Side-chain recognition between a minibinder and hypoxanthine phosphoribosyltransferase

The starting design is a 94-residue minibinder that lays its second and third helices against a bacterial hypoxanthine phosphoribosyltransferase from the Terrabacteria group. Every structure and outcome here reflects a computed view of the interface, not a laboratory measurement.

Target sequence: MLEKDIKKVLISEEEIQSKTIELGKILADEYKDKNPLLLGILRGSVPFLAELVKRMDIQLEMDFMTVSSYHGGTESSGEVKLLLDVATPVTGREIIIVEDIIDTGRTLKYLKELLEHRGATVKIVTLLDKPEGRVVEIDADYTGFTIPNEFVVGFGLDFDNHYRNLPYVGVLKEEVYNK

Starting binder sequence: MTDLERFLERAKREMSEELERLIEADPEEAERYQFNIATDKLEEYLEELRERIRRRGREADDQDDLDIIRLIAELFEFVDEEFERQLREWRRRQ

Co-folded model of the target and the binder:
Amino acid sequence: MLEKDIKKVLISEEEIQSKTIELGKILADEYKDKNPLLLGILRGSVPFLAELVKRMDIQLEMDFMTVSSYHGGTESSGEVKLLLDVATPVTGREIIIVEDIIDTGRTLKYLKELLEHRGATVKIVTLLDKPEGRVVEIDADYTGFTIPNEFVVGFGLDFDNHYRNLPYVGVLKEEVYNK
Amino acid sequence: MTDLERFLERAKREMSEELERLIEADPEEAERYQFNIATDKLEEYLEELRERIRRRGREADDQDDLDIIRLIAELFEFVDEEFERQLREWRRRQ
């Protein structure tokens, strides 16, 4: 049913699983004995974070944040509001921000700077990187897949809060989002 | 009953009610949106957890993290199973 709106599968369920296993091993090795805080950005990062923590065989903690780009329906806005903050102070913590995609980079740059100002050491892991979409200087420290400038949904990624439950990353048909 | 168990009992009831409304209106829309039903409840729990942490005057601990992990698993399992159950019932009425 949802698949009728998908132009093509860009990254299969199997490819996501394989990459998450790989990233989990890399992060577990890097953060051994550091007790990192994995910080998911609601809502899209939930599938990736849930799979990633299963692949990190170390002591870790997890939490979530929610931000709003209230003017972020337009690319000119740039304003980010913090709606749900971390539960506890992060001073002196090793934080891994877990994102589903980096596109413009605005939200991610805001969050990284905010947490660093609070005294955390921050690195970023993203499932998807869309570097052609950048409007600020920011890069992930760990990237699953670099993708072309296409409109993607699935595995947490949405259009209008739809399609997040697809088990793969798909390119949405143009007629769905250009109405 | 723990805070987590109390929340889950309420959340499952509310998710079931929302799924029923969405399926009656448009089953394809309900299928598209079910992820957000679960994450709405996750967000609610996190807000309640923060308030409890503030009131008790100490930071989050290992049990809070374990509760979040259990919550995520329970919410997503429930919403998926409940959607399928209600979709079958809705189809029988058509």
């Amino acid at each position: 049913m949802l698949e009728k709106d998908i132009k093509k599968v860009l990254i299969s369920e199997e490819e996501i699983q394989s990459k998450t296993i790989e990233l989990g091993k890399i992060l577990a090795d890097e953060y051994k004995d550091k007790n990192p805080l994995l910080l998911g950005i609601l809502r899209g990062s939930v599938p990736f974070l849930a799979e990633l923590v299963k692949r990190m065989d170390i002591q870790l903690e997890m939490d979530f944040m929610t931000v709003s780009s209230y003017h972020g329906g337009t690319e000119s806005s740039g304003e980010v509001k913090l709606l749900l903050d971390v539960a506890t102070p992060v001073t002196g913590r090793e934080i891994i921000i877990v994102e589903d995609i980096i596109d413009t980079g605005r939200t991610l740059k805001y969050l990284k700077e905010l947490l660093e100002h609070r005294g955390a050491t921050v690195k970023i892991v993203t499932l998807l990187d869309k570097p052609e979409g950048r409007v600020v200087e920011i890069d992930a420290d760990y990237t699953g897949f670099t993708i072309p400038n296409e409109f993607v949904v699935g595995f947490g990624l949405d259009f209008d809060n739809h399609y997040r439950n697809l088990p793969y990353v798909g390119v949405l048909k143009e007629e769905v989002y250009n109405k | 009953m723990t805070d987590l168990e109390r929340f889950l009992e309420r959340a499952k009831r509310e998710m079931s009610e929302e799924l029923e409304r969405l399926i009656e209106a448009d089953p394809e829309e309900a299928e598209r949106y079910q992820f957000n039903i679960a994450t709405d409840k996750l967000e609610e729990y996190l807000e309640e957890l923060r308030e409890r942490i503030r009131r008790r005057g100490r930071e989050a601990d290992d049990q809070d993290d374990l509760d979040i992990i259990r919550l995520i698993a329970e919410l997503f399992e429930f919403v998926d199973e409940e959607f399928e159950r209600q979709l079958r019932e809705w189809r029988r009425r058509q």

The early turns of binder helix 2 meet the target's N-terminal helix and its loop from N161 to N165. Helix 2 then passes target R43 and reaches the strands bearing F64 and L84. Binder helix 3 runs alongside, facing target V46, E61, M62 and F64. Each trial makes one or two swaps in the binder and is compared with the best design so far.

Trial 1. The swaps are E29Q and N36Q. Binder E29 hydrogen-bonds to target H162, and binder N36 to target R164 and the backbone of N161. What happens to predicted binding is that it goes down. The variant has no reliable placement on the target. Disturbed hydrogen bonding may be responsible, but neither swap can be singled out.

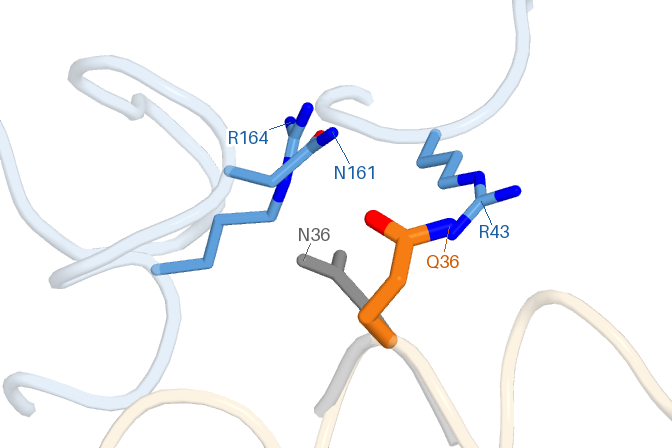
N36Q overlaid on the earlier pose, with the old side chain gray, the new one orange, and target R43, N161 and R164 blue. These views use one predicted model apiece and draw its polar contacts as dashes; the text follows the consensus of the predictions, so the two can differ.

Trial 2. The swaps are L42E and E43W. Binder L42 rests on target F64, while binder E43 touches target L42 and forms a salt bridge with target R43. Checked in silico, the pair looks like a downgrade. No dependable pose emerges. A charge beside an aromatic ring could be costly, as could a bulky indole in place of a salt bridge.

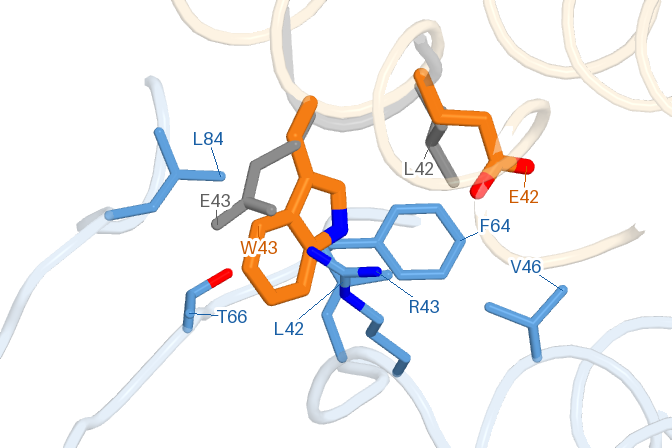
L42E and E43W overlaid on the earlier pose, near target L42, R43, V46 and F64.

Trial 3. The swaps are E31M and F35N. Binder E31 hydrogen-bonds through its backbone to target N165, and binder F35 nestles among target R43, P47, G156, R164 and N165. If these swaps were made, binding would be expected to suffer. The model cannot place the variant with confidence. Loss of the enclosed ring is a plausible cause, although E31M may contribute.

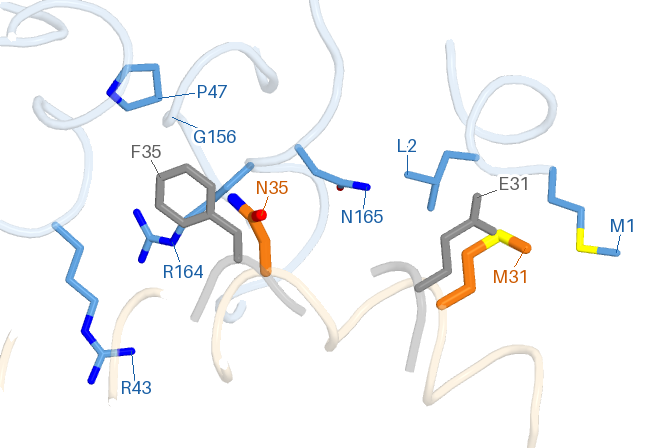
E31M and F35N with target M1, L2, R43, P47, G156, R164 and N165.

Trial 4. The swap is R32M. Binder R32 lies against target L2 and H162 and pairs with D5, while sitting near the positive charge of target K4. The predicted binding verdict is an improvement, and R32M is carried forward. Methionine keeps the packing on L2 and H162, which suggests that relief from K4 outweighs the lost salt bridge. Elsewhere, binder E43 loses its bridge to target R43, and binder D62 and D65 engage target E61 less.

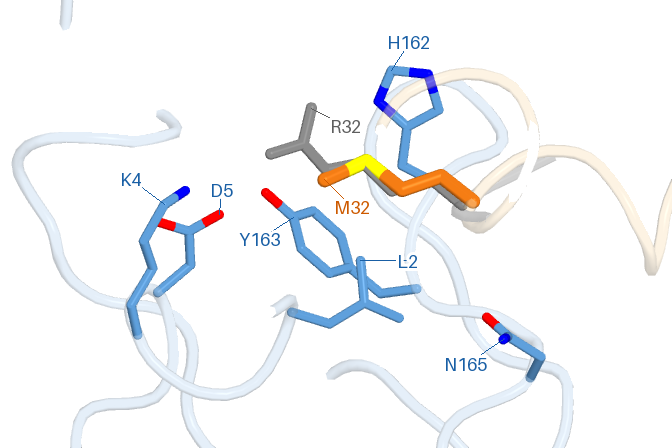
R32M with target L2, K4, D5 and H162.

Trial 5. The swap is D65T. Binder D65, in helix 3, sits close to another acid, target E61. With D65T, the predicted affinity falls sharply. The variant settles into no trustworthy pose. Removing a repulsion would ordinarily seem helpful, so the contacts do not explain this result.

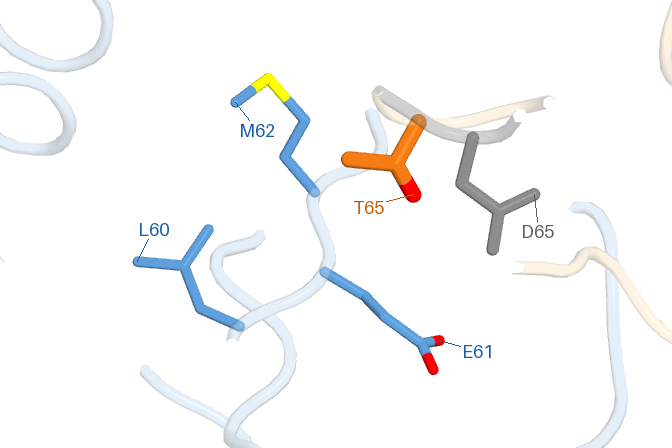
D65T overlaid on the earlier pose, beside target L60, E61 and M62.

Trial 6. The swap is D62S. In the best design so far, binder D62 has no persistent partner on the target. What this variant does to modelled binding is improve it, and D62S joins R32M. Serine finds no lasting partner either, but binder D65 regains its packing against target E61. The benefit may be indirect, perhaps from less negative charge near an acidic stretch of the target.

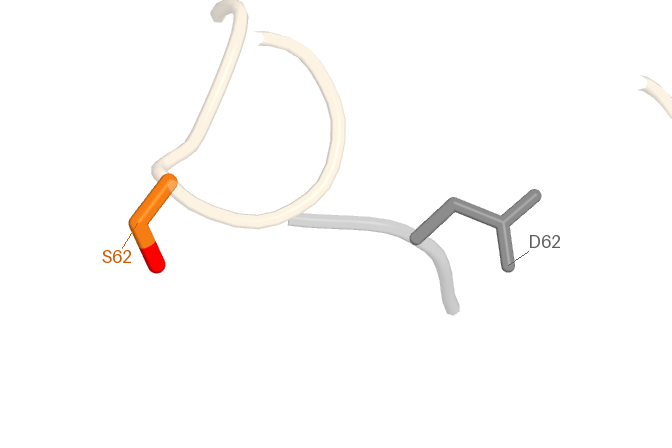
D62S, with the old binder overlaid on the new pose and no target residue near enough to draw.

Trial 7. The swap is D65T, now with S62 present in the binder. Here binder D65 presses against target E61, their like charges still close. What happens to computed binding is that it drops steeply. Again no reliable pose is found and the cause stays unclear; serine at 62 is evidently not enough to accommodate the swap.

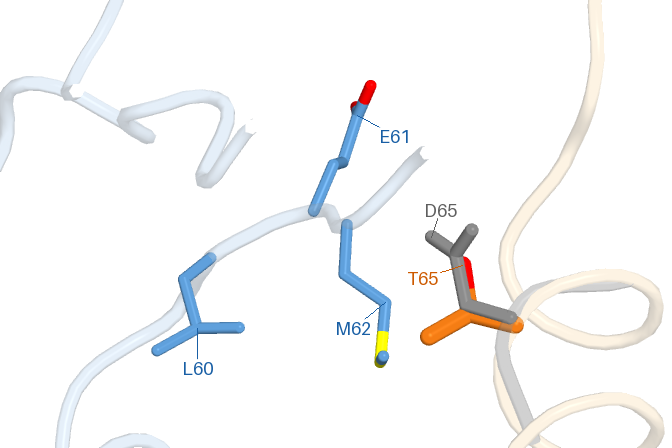
D65T superimposed on the earlier pose, with target L60, E61 and M62.

Trial 8. The swap is E47R. Binder E47, in helix 2, only grazes target L84. Checked in silico, this looks like an upgrade, and E47R is kept. Arginine lies along target L84 and hydrogen-bonds to the backbone of L83, probably because it has the reach and the donor groups that glutamate lacks. Other contacts also appear: binder L42 meets target V46, binder I69 meets target V53, and binder D65 bonds to the backbone of target M62 while its charge moves clear of E61.

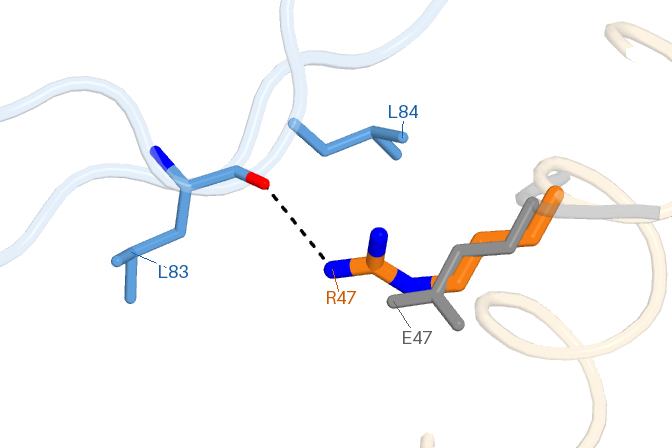
E47R with target L83 and L84.

Trial 9. The swap is Y33F. Binder Y33, in helix 2, makes only glancing contact with target N161. If Y33F were made, binding would be expected to stay about the same, so tyrosine remains. Phenylalanine brushes N161 just as lightly, suggesting that the hydroxyl contributes little.

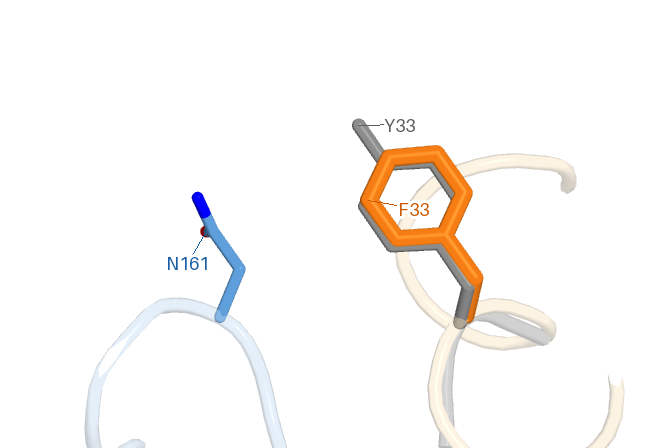
Y33F beside target N161.

Trial 10. The swap is F35E. The ring of binder F35 sits among target R43, P47, G156 and R164. The verdict on predicted binding is that it is much worse. Glutamate holds no stable contact, and neighboring binder residues E31 and N36 lose contacts with target M1 and R43, respectively. Despite its arginines, this pocket appears to want a broad nonpolar surface, which also fits the result with asparagine in trial 3.

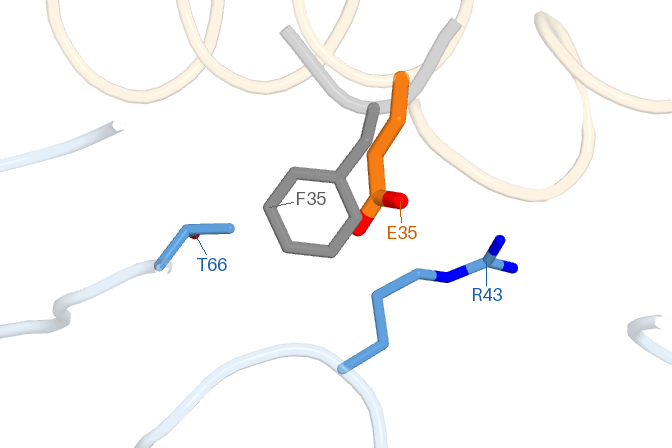
F35E, with the old binder overlaid on the new pose and target R43 and T66 shown.

Trial 11. The swaps are M32E and L46I, both in helix 2. Binder M32 touches target L2, H162 and Y163, and binder L46 spans target F64 and L84. With this pair, the modelled affinity falls a long way. Binder E32 hydrogen-bonds to target H162 but leaves Y163, while binder E29 loses H162 and binder E28 loses its salt bridge to target K4. Isoleucine keeps target F64 but misses L84. Competition among the acids or the altered branching could each be to blame.

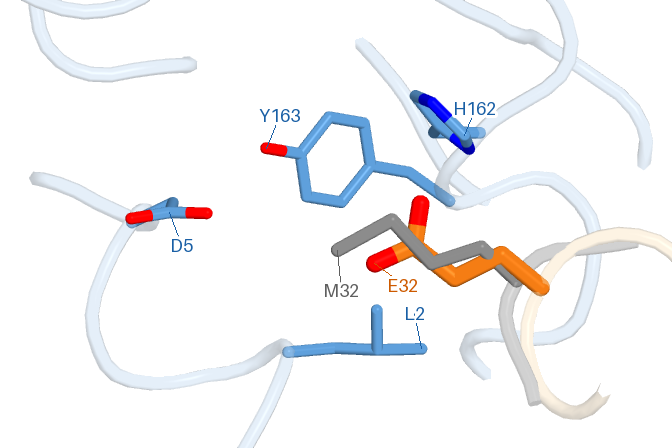
M32E with target L2, D5, H162 and Y163.

Trial 12. The swaps are D65T and I68L. Binder D65 now touches target E61 and M62 and bonds to the M62 backbone; binder I68 also leans on M62. What the pair does to predicted binding is improve it, and both are carried forward. The new residues keep those contacts, while binder R47 loses its bond to target L83 and binder I72 leaves target V46, so the contacts do not explain the gain. Threonine, so costly earlier, may depend on L68, on the arrangement that accompanies R47, or on both.

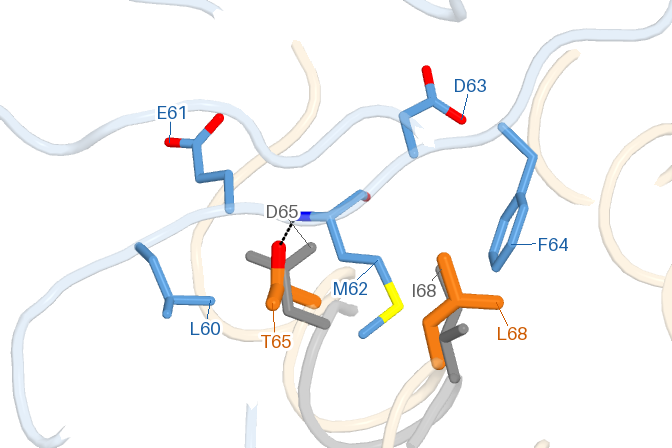
D65T and I68L along target residues L60 to F64.

Trial 13. The swap is E43I. Binder E43, midway along helix 2, rests against target L42. What happens to predicted binding is that it declines severely. The binder adopts a different pose, with isoleucine on target M62 and F64. A nonpolar residue here may favor a competing arrangement, a reading compatible with the tryptophan variant of trial 2.

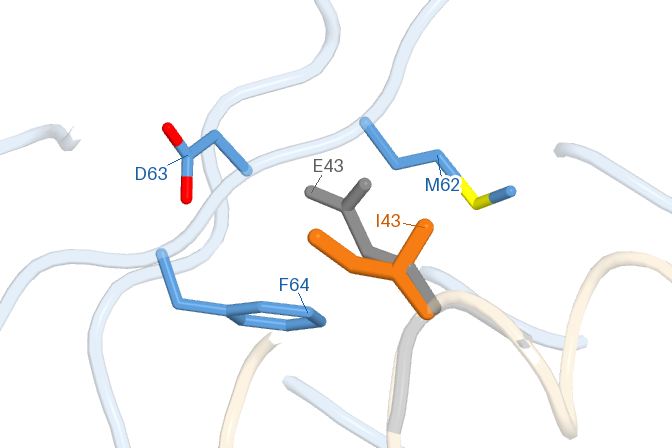
E43I, with the old binder overlaid on the new pose, near target M62, D63 and F64.

Trial 14. The swap is N36D. Binder N36 touches target N161 and hydrogen-bonds to it. Checked in silico, this looks like a wash, and asparagine stays. Aspartate forms salt bridges with target R43 and R164, and its backbone bonds to R43. These gains may simply offset the loss of N161 and of the contact between binder E59 and target T88.

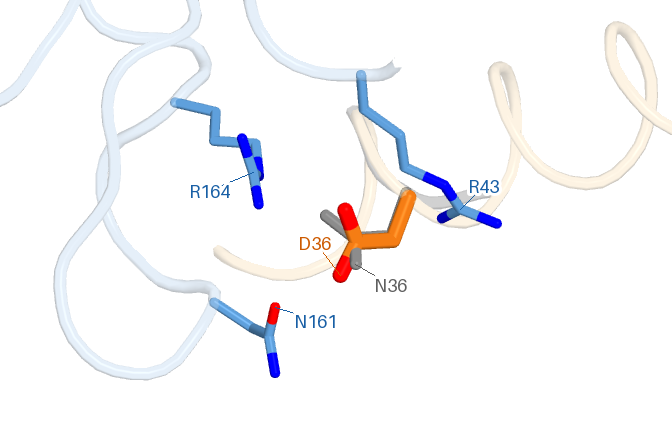
N36D with target R43, N161 and R164.

Trial 15. The swap is T2S. Binder T2 lies in the N-terminal loop, without sustained target contact. If T2S were made, binding is predicted to be essentially untouched, and the swap is not kept. Serine is equally unengaged, which probably accounts for the result, although binder R47 recovers its bond to the backbone of target L83.

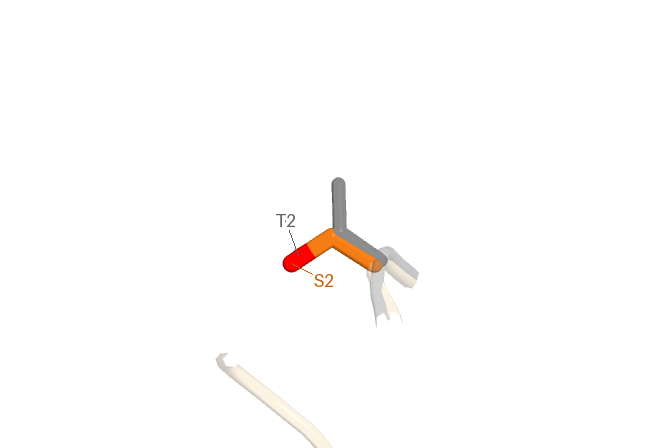
T2S, with no target residue close enough to show.

Trial 16. The swaps are Q34K and D40P. Binder Q34 skims target N165, and binder D40 forms a salt bridge with target R43. The computed binding verdict is a large decline. No credible pose results. Proline removes the charge and probably distorts helix 2, making it the likelier cause, but Q34K is not tested separately.

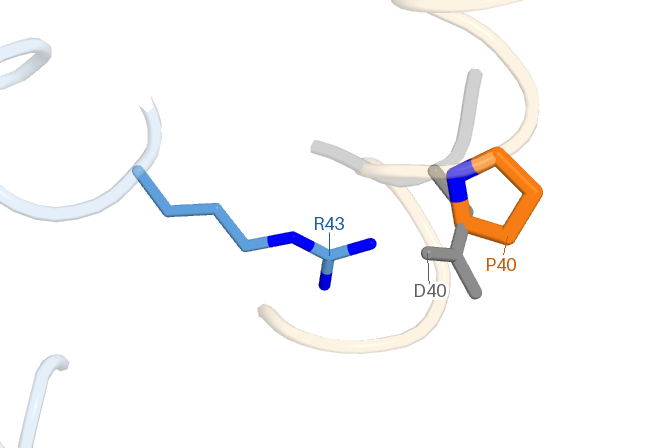
D40P overlaid on the earlier pose, beside target R43.

The best design overall is that of trial 12, which carries R32M, E47R, D62S, D65T and I68L. Its interface is modelled with confidence, and its predicted binding is far better than that of the start.

Final binder sequence: MTDLERFLERAKREMSEELERLIEADPEEAEMYQFNIATDKLEEYLRELRERIRRRGREADSQDTLDLIRLIAELFEFVDEEFERQLREWRRRQ

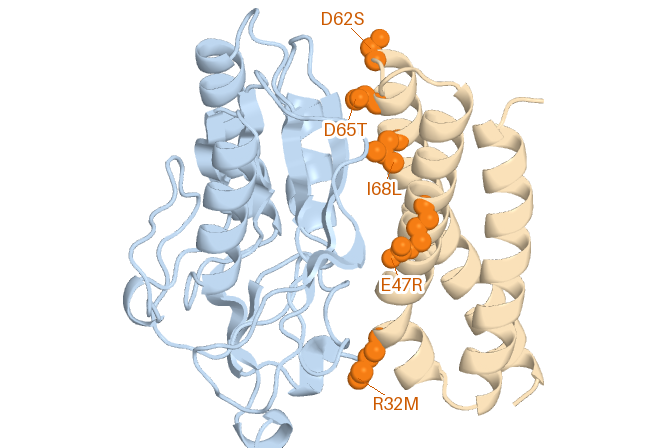
The whole final complex, with the target pale blue, the binder pale orange and the side chains that differ from the start as orange spheres.

The predictions favor a binder with nonpolar anchors along helix 2. The best supported is phenylalanine at 35, in the pocket around target P47, followed by uncharged methionine at 32 against target L2 and H162. Binder leucines 42 and 46 cover target F64, though neither is varied alone. Helix 3 extends this surface, with L68, I69 and I72 on target M62 and F76 on target V46.

Around these anchors, the favored design places polar groups beside suitable partners: binder E28 with target K4, binder E29 with target H162, binder D40 with target R43, and binder R50 with target D63 and nearby backbone. In the binder, arginine is preferred to glutamate at 47 and serine to aspartate at 62, while position 36 accepts asparagine or aspartate, and positions 2 and 33 tolerate conservative swaps. Threonine at 65 is favored only in the design that also has R47 and L68.

The predictions argue against a polar or acidic residue at binder position 35 and a bulky nonpolar one at 43. On the less certain evidence of paired swaps, they also discourage acids at 32 and 42, isoleucine at 46, and proline within helix 2.